User: The target is the bacterial molybdopterin synthase sulfur carrier subunit.

Target sequence: MQIQLFATYRDIVNAKTVDVPVTESMTTIKELLQSLINLFPAFQKELFLDETQLSLKPHVHIFVNGRNIIHLQGLNTPFTFKDEIALIPPVGGG

Starting nanobody, numbered sequentially: QVQLVESGGGLVQAGGSLRLSCAASGSTISTFDMGWYRQAPGKERELVAAIDPDGDLTYYADSVKGRFTISRDNAKNTVYLQMNSLKPEDTAVYYCAAYDLITKAYYWGQGTQVTVSS

The two are predicted to dock like this:
């Protein structure tokens, strides 16, 4: 599953995109982000308030087909291989 | 210190077009991620479009896909937003934003008003 990366998130990966391994049982953004963190542990503190992974940091914007998941189902937002997924901070991680 | 100055805003009828420009000074933007954001009164600032340094990677908010086009001209140190088929809900202050991938600095413009009347 490809994720597009802008600004500070690009610095973590050193690339414009990242291919995140997913299984057929992975259906939500939360599970996708857990797989991303397995590849790049630095995303844990950039994306989540704490190690529980229950809540994103306030300025983390994750988009599915051009819609911020805050306007969808949040971390429980479903995804498919057809979806255009991006991490684009409004002002960056700082 | 990089400065971003937006221009091209104004009053336009629904269905019309505008082209916004974001002129950068103080540094070349050739290594910057660039974006357009907008903020309507009483609402949070939201993404409109983003573009990578080479122009190869673009991303659009769902609400503007197919109507708006982000582009850049690194030789002119300028980013553009072509806005077609404008709707009253597009009324907002439009901000240019930049992220310098080398220095890791963020920059914002002062904004330009776009008003779309029915």
């Amino acid at each position: 599953m490809q994720i597009q990366l802008f600004a500070t998130y690009r610095d973590i990966v050193n690339a414009k995109t990242v291919d995140v391994p997913v299984t057929e049982s992975m259906t939500t953004i939360k599970e996708l982000l857990q797989s991303l963190i397995n590849l790049f542990p630095a995303f844990q503190k950039e994306l989540f308030l704490d190690e529980t992974q229950l809540s994103l940091k306030p300025h983390v914007h994750i988009f599915v087909n051009g819609r911020n998941i805050i306007h969808l189902q949040g971390l429980n937002t479903p995804f498919t291989f057809k979806d255009e997924i991006a991490l684009i901070p409004p002002v960056g991680g700082g | 210190q990089v400065q971003l100055v937006e221009s091209g805003g104004g009053l336009v009828q629904a269905g019309g077009s505008l082209r916004l420009s974001c002129a950068a000074s103080g540094s070349t933007i050739s290594t910057f991620d660039m974006g357009w954001y907008r903020q309507a009164p009483g609402k949070e600032r939201e993404l409109v479009a983003a573009i990578d340094p080479d122009g190869d990677l673009t991303y659009y908010a769902d609400s503007v896909k197919g109507r708006f086009t982000i582009s850049r001209d690194n030789a002119k140190n300028t980013v553009y937003l072509q806005m077609n088929s404008l709707k009253p809900e597009d009324t907002a202050v439009y901000y240019c934003a930049a992220y310098d991938l080398i220095t890791k600095a963020y920059y914002w413009g002062q904004g330009t008003q776009v008003t779309v009347s029915s």

All structures and effects on binding here are model predictions, and none comes from an experiment.

What happens when the binder's Tyr59 changes to Ser?

Expert: Predicted affinity falls sharply. In CDR2, Tyr59 lies against target Gln4, Phe6, Phe63, Ala86 and Ile88 and hydrogen-bonds to the backbone of target Phe63, Gly66 and Glu84. The variant has no reliable pose, probably because serine is too short to cover this largely hydrophobic patch.

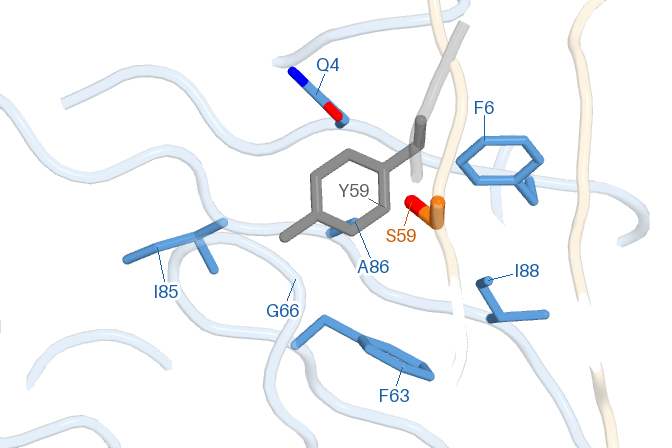
Tyr59 to Ser near target Phe6, Phe63 and Ile88, with the old side chain gray, the new one orange and target residues blue. Dashes in these pictures mark polar contacts in a single prediction; a bond that most other predictions lack is treated as absent in the text.

User: What about Tyr99 to Asp together with Tyr106 to Lys?

Expert: The pair is predicted to destabilize the complex severely. Both CDR3 tyrosines rest on target Ala7 and Thr8; Tyr99 also hydrogen-bonds to target Asp11, and Tyr106 reaches target Val91. No dependable pose remains. Losing both rings and placing a negative charge near Asp11 could each hurt, but the edits cannot be separated here.

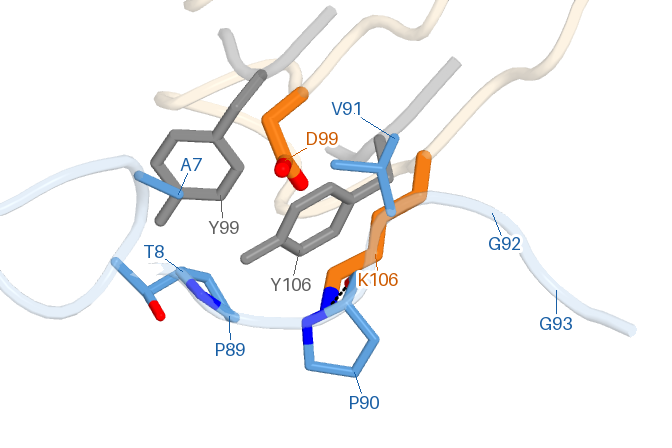
Tyr99 to Asp and Tyr106 to Lys near target Ala7, Thr8 and Val91.

User: And Asp52 to Trp with Tyr59 to Gln?

Expert: Predicted affinity increases, and this variant becomes the parent sequence. In CDR2, Asp52 forms a salt bridge with target Lys16. Trp52 gives that up but covers target Gln4, Phe6 and Lys16 and hydrogen-bonds to the backbone of target Leu5. Gln59 lacks the tyrosine's backbone hydrogen bonds, yet still meets target Phe6, Phe63, Ala86 and Ile88.

The framework contacts shift too: binder Glu44 gains a hydrogen bond to target His59, while binder Tyr37 loses one to target Pro89. The broad indole may compensate for the smaller residue at 59, though the gain belongs to the pair.

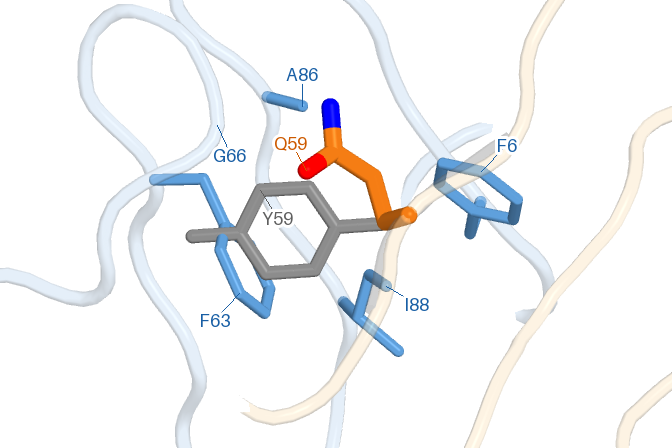
Tyr59 to Gln near target Phe6, Phe63 and Ile88, with the old binder laid onto the new pose.

User: What does Asp54 to Glu do?

Expert: Predicted affinity is essentially unchanged, so the parent sequence stays. Asp54, in CDR2, pairs with target Lys16, whereas the longer glutamate finds no lasting partner. Binder Trp52 picks up contact with target Arg10. Either that offsets the loss or the salt bridge contributes little.

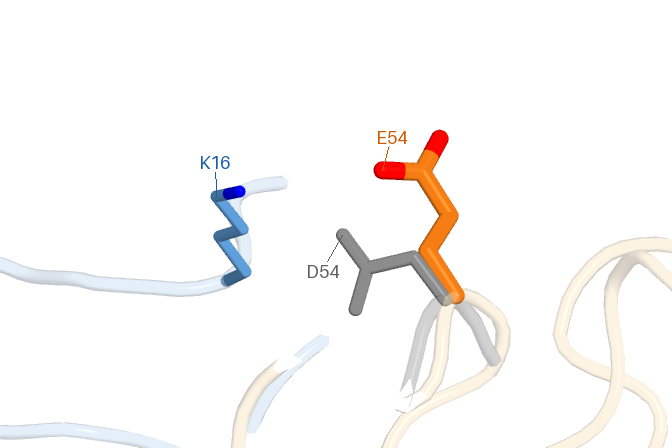
Asp54 to Glu beside target Lys16.

User: How about Trp52 to Asp plus Tyr106 to Arg?

Expert: This is expected to be a much weaker binder, with no trustworthy pose. The edits remove the indole from target Gln4, Phe6 and Lys16 and the tyrosine ring from target Thr8, Val91 and Gly92. Asp52 is accommodated in the starting design, but there it has Tyr59 alongside. Either edit could be responsible.

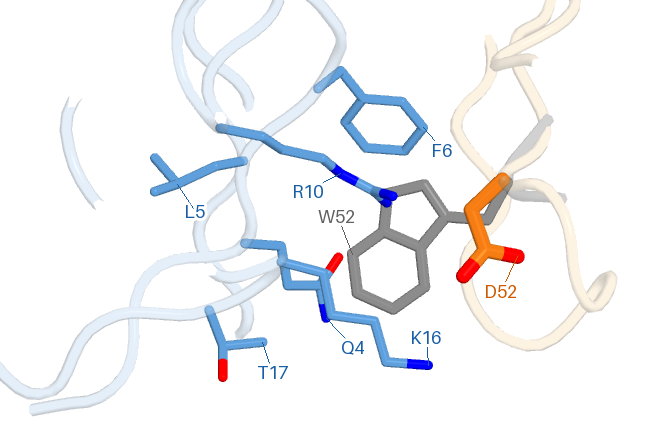
Trp52 to Asp near target Gln4, Leu5, Phe6 and Lys16.

User: What if Lys104 becomes Tyr?

Expert: Predicted affinity decreases. Both side chains at this CDR3 position touch target Asp11, so the contacts alone do not explain it. A plausible cause is the loss of positive charge beside a carboxylate.

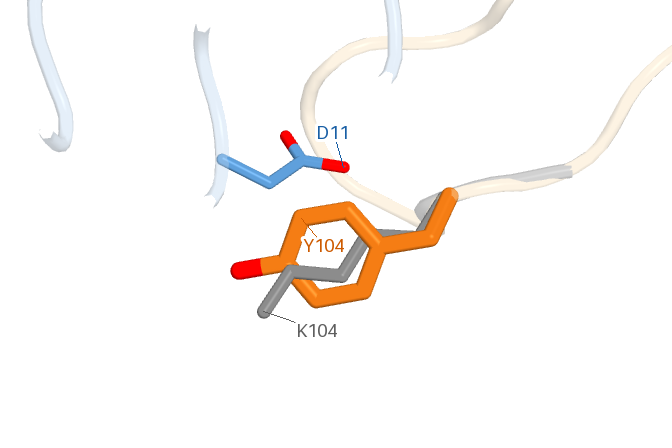
Lys104 to Tyr beside target Asp11.

User: And Lys104 to Arg?

Expert: Predicted affinity holds about level, and the parent sequence keeps its lysine. Arginine retains the contact with target Asp11 and adds a salt bridge. Given the tyrosine result, positive charge seems useful here, with either basic residue serving.

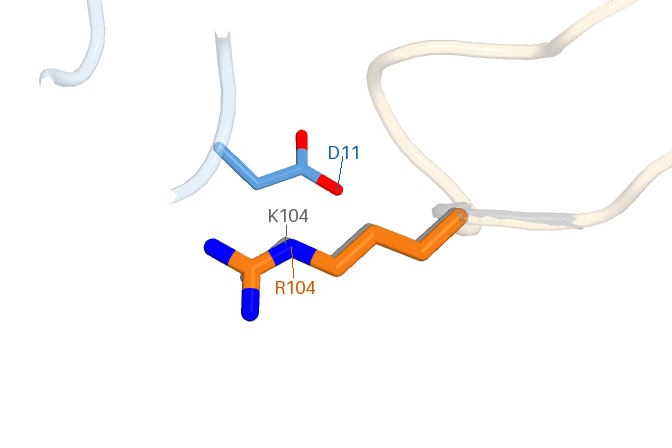
Lys104 to Arg beside target Asp11.

User: What comes of Asp54 to Thr?

Expert: The predicted stability of the complex barely moves, and the edit is not kept. As with glutamate, the salt bridge to target Lys16 disappears while binder Trp52 gains contact with target Arg10. Acidic and neutral replacements fare alike, suggesting that this charge is dispensable.

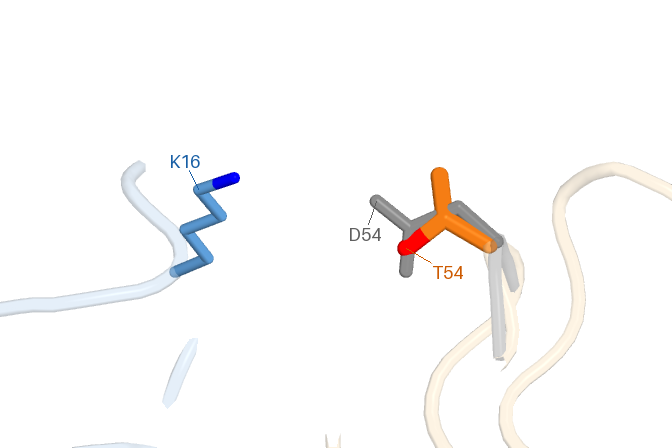
Asp54 to Thr beside target Lys16.

User: Suppose Tyr99 and Lys104 both change to Trp?

Expert: Predicted affinity falls steeply, and the binder cannot be placed with confidence. In the parent sequence both residues touch target Asp11, and Tyr99 also covers target Ala7 and Thr8. Two indoles remove a hydroxyl and a positive charge from around Asp11 and may crowd the site. Their separate shares are unknown.

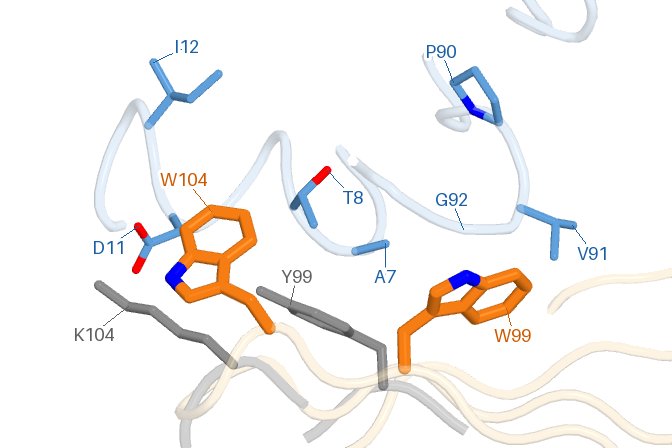
Tyr99 to Trp and Lys104 to Trp near target Ala7, Thr8 and Asp11.

User: What about Ile51 to Phe?

Expert: The variant is expected to be a weaker binder. Either residue at this CDR2 position only grazes target Phe6, but the neighbors rearrange. Binder Trp52 trades target Gln4 and Lys16 for Leu5 and Ala86, and binder Leu57 leaves target Phe6. The bulkier ring may act indirectly by reshaping the loop.

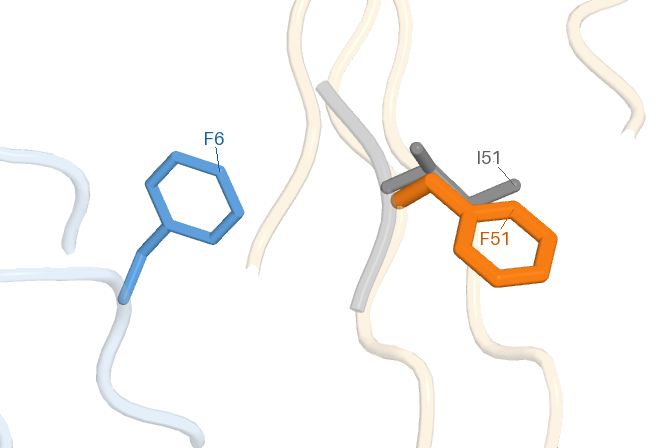
Ile51 to Phe near target Phe6.

User: How does Phe32 to Met fare?

Expert: Predicted affinity rises, making this the new parent sequence. Neither residue at this CDR1 position makes sustained contact with the target, so the interface offers no explanation. The flexible methionine might help the loop settle next to binder Asp33, but that is conjecture.

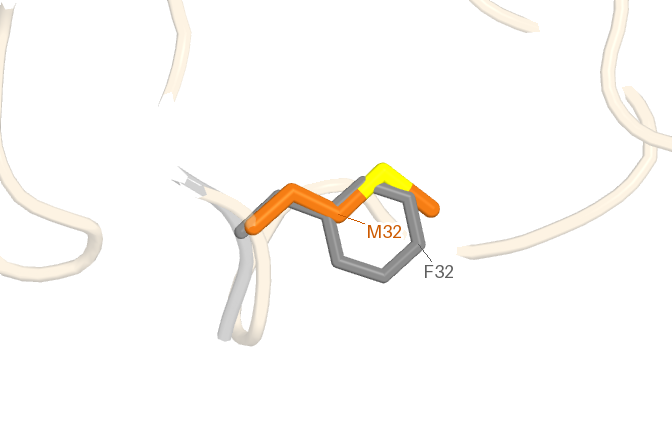
Phe32 to Met, with no target residue close enough to draw.

User: And Pro53 to Ala combined with Lys104 to Tyr?

Expert: Together they are predicted to destabilize the complex. Alanine, like proline, only brushes target Arg10 from CDR2, and Tyr104 still touches target Asp11. Meanwhile, binder Leu57 and Gln59 lose target Phe6, and binder Asp33 gains packing against target Ala7 and Arg10. The tyrosine edit lowers predicted affinity by itself, so it could account for this result, leaving alanine's effect unclear.

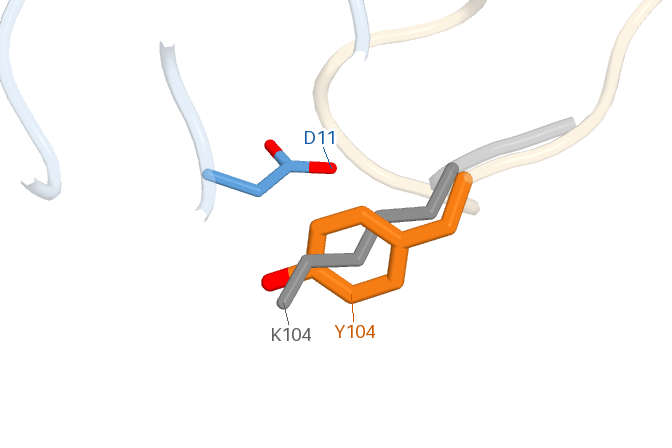
Lys104 to Tyr next to target Asp11.

User: What does Trp52 to His do?

Expert: Predicted affinity decreases greatly. Histidine preserves the hydrogen bond to the backbone of target Leu5 and still meets target Phe6 and Lys16, but misses target Gln4 and Arg10. Binder Asp33 and Leu57 also lose contact with target Phe6. The hydrogen bond is apparently insufficient without the indole's larger surface.

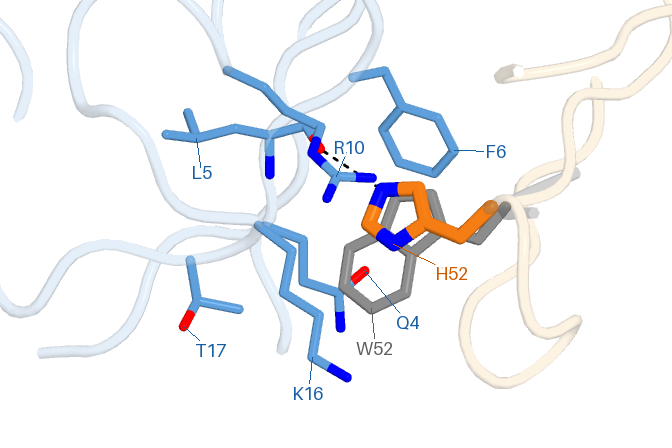
Trp52 to His near target Gln4, Leu5, Phe6, Arg10 and Lys16.

User: What if Asp33 becomes Gly?

Expert: A far weaker binder is expected, and its pose is uncertain. From CDR1, Asp33 sits against target Phe6 and hydrogen-bonds to the backbone of target Ala7. Glycine has no side chain for either job and may also loosen the loop.

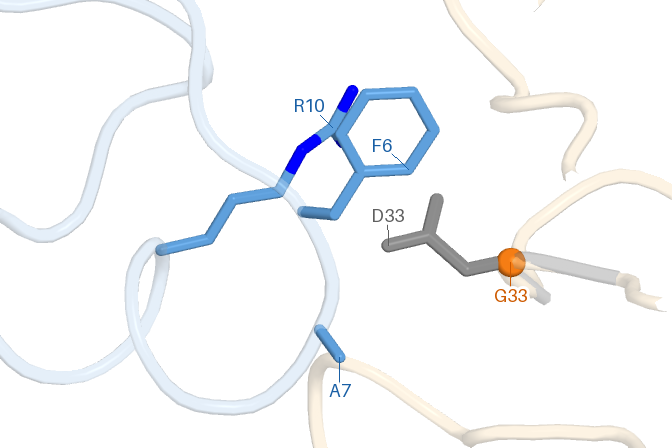
Asp33 to Gly near target Phe6, Ala7 and Arg10, with the variant laid onto the earlier design's pose.

User: How about Tyr99 to Asn?

Expert: Predicted affinity falls a long way, with no convincing pose. Asparagine can form hydrogen bonds, but it is probably too short to span target Ala7 and Thr8 and reach target Asp11 as tyrosine does.

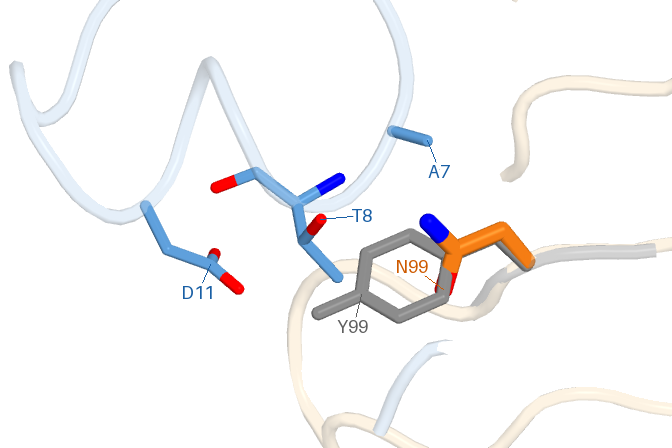
Tyr99 to Asn near target Ala7, Thr8 and Asp11.

User: And Asp33 to Trp?

Expert: This edit is predicted to destabilize the complex heavily, leaving the pose unresolved. Tryptophan cannot accept a hydrogen bond from the backbone of target Ala7 as aspartate can, and it may not fit beside target Phe6. With glycine also faring poorly, the site seems to need a compact acceptor.

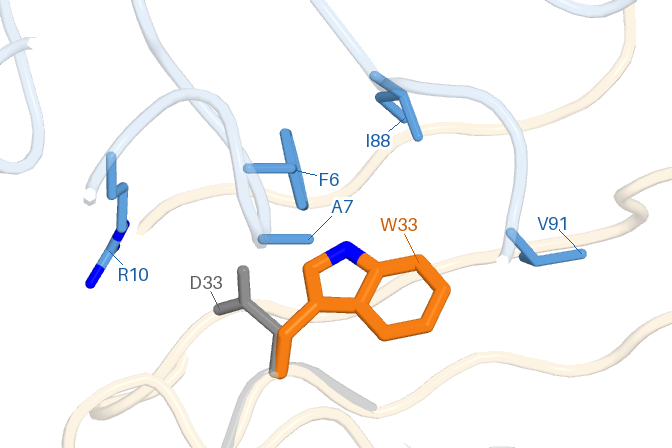
Asp33 to Trp near target Phe6, Ala7 and Arg10, with the variant laid onto the earlier design's pose.

User: What happens with Trp52 to Asp and Lys104 to Arg?

Expert: Predicted affinity decreases drastically, and no reliable pose emerges. Arginine alone makes little difference beside target Asp11 in an earlier parent sequence, so suspicion falls on position 52. Aspartate cannot reproduce the indole's coverage of target Gln4, Phe6, Arg10 and Lys16, which seems essential when binder position 59 is glutamine.

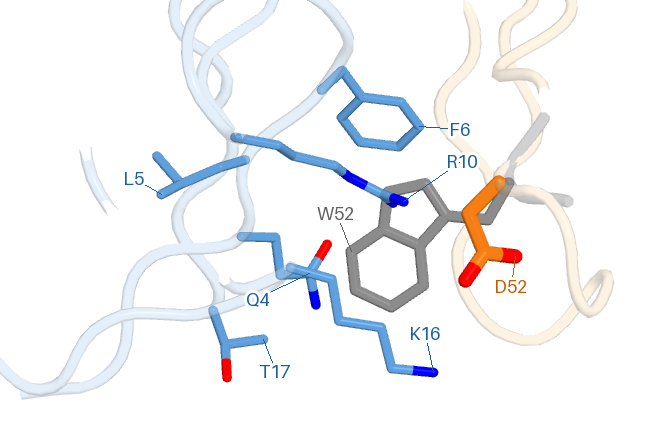
Trp52 to Asp near target Gln4, Phe6, Arg10 and Lys16.

User: What about Tyr99 to Phe?

Expert: The variant is expected to be a much weaker binder. The ring still lies on target Ala7 and Thr8, but both the packing and the hydrogen bond with target Asp11 vanish. A new salt bridge from binder Lys104 to Asp11 does not compensate. Since only the hydroxyl is removed, this points strongly to the importance of its hydrogen bond.

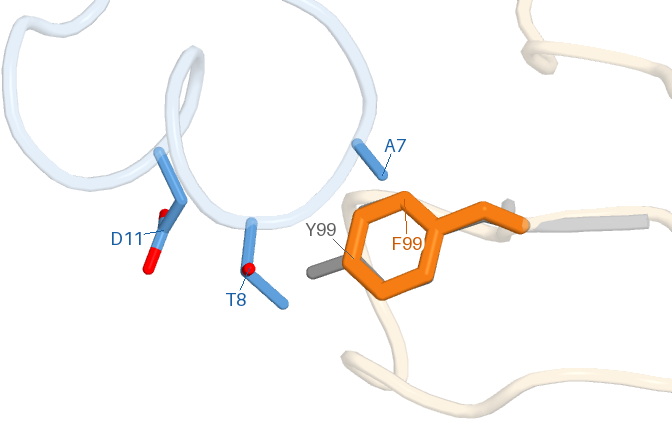
Tyr99 to Phe near target Ala7, Thr8 and Asp11.

User: And Pro53 to Asp?

Expert: Predicted affinity increases, and the edit joins the parent sequence. Where proline scarcely reaches target Arg10, aspartate forms a salt bridge with it. Binder Trp52 gains target Leu5 and Ile88 while leaving Gln4, and binder Leu57 and Gln59 lose target Phe6. Several of these shifts also appear in the variant carrying Ala53, so the new charge pair is the likelier source of the gain.

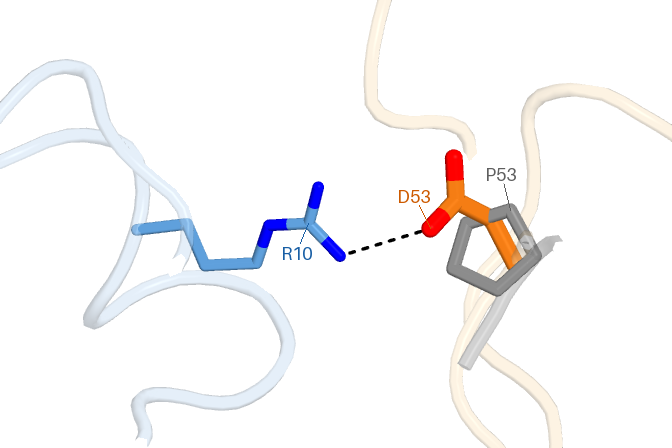
Pro53 to Asp beside target Arg10.

User: Which design is best overall, and what does this target want from a binder?

Expert: The best carries Phe32 to Met, Asp52 to Trp, Pro53 to Asp and Tyr59 to Gln. It has a confidently modelled interface and is expected to be a much stronger binder than the starting design.

Final sequence: QVQLVESGGGLVQAGGSLRLSCAASGSTISTMDMGWYRQAPGKERELVAAIWDDGDLTQYADSVKGRFTISRDNAKNTVYLQMNSLKPEDTAVYYCAAYDLITKAYYWGQGTQVTVSS

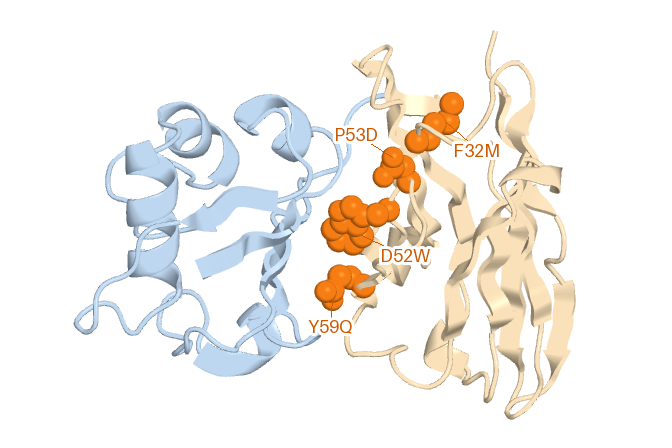
The whole final complex, with the target pale blue, the binder pale orange and side chains that differ from the start as orange spheres.

The predictions favor broad coverage of the hydrophobic patch around target Phe6, Phe63 and Ile88, supplied by binder Trp52 and Gln59 with framework Leu47. They also favor precise polar partners: Asp33 for the backbone of target Ala7, Asp53 for target Arg10, and Tyr99, with both ring and hydroxyl, for target Asp11. Lysine or arginine at binder position 104 suits that same aspartate.

Binder position 54 tolerates change, and Met32 is favored for unclear reasons. Tyr106 covers target Thr8, Val91 and Gly92, although no variant isolates its contribution. The predictions argue against Ser59, a smaller residue at 52 alongside Gln59, glycine or tryptophan at 33, Phe51, Tyr104 and every tested replacement of Tyr99.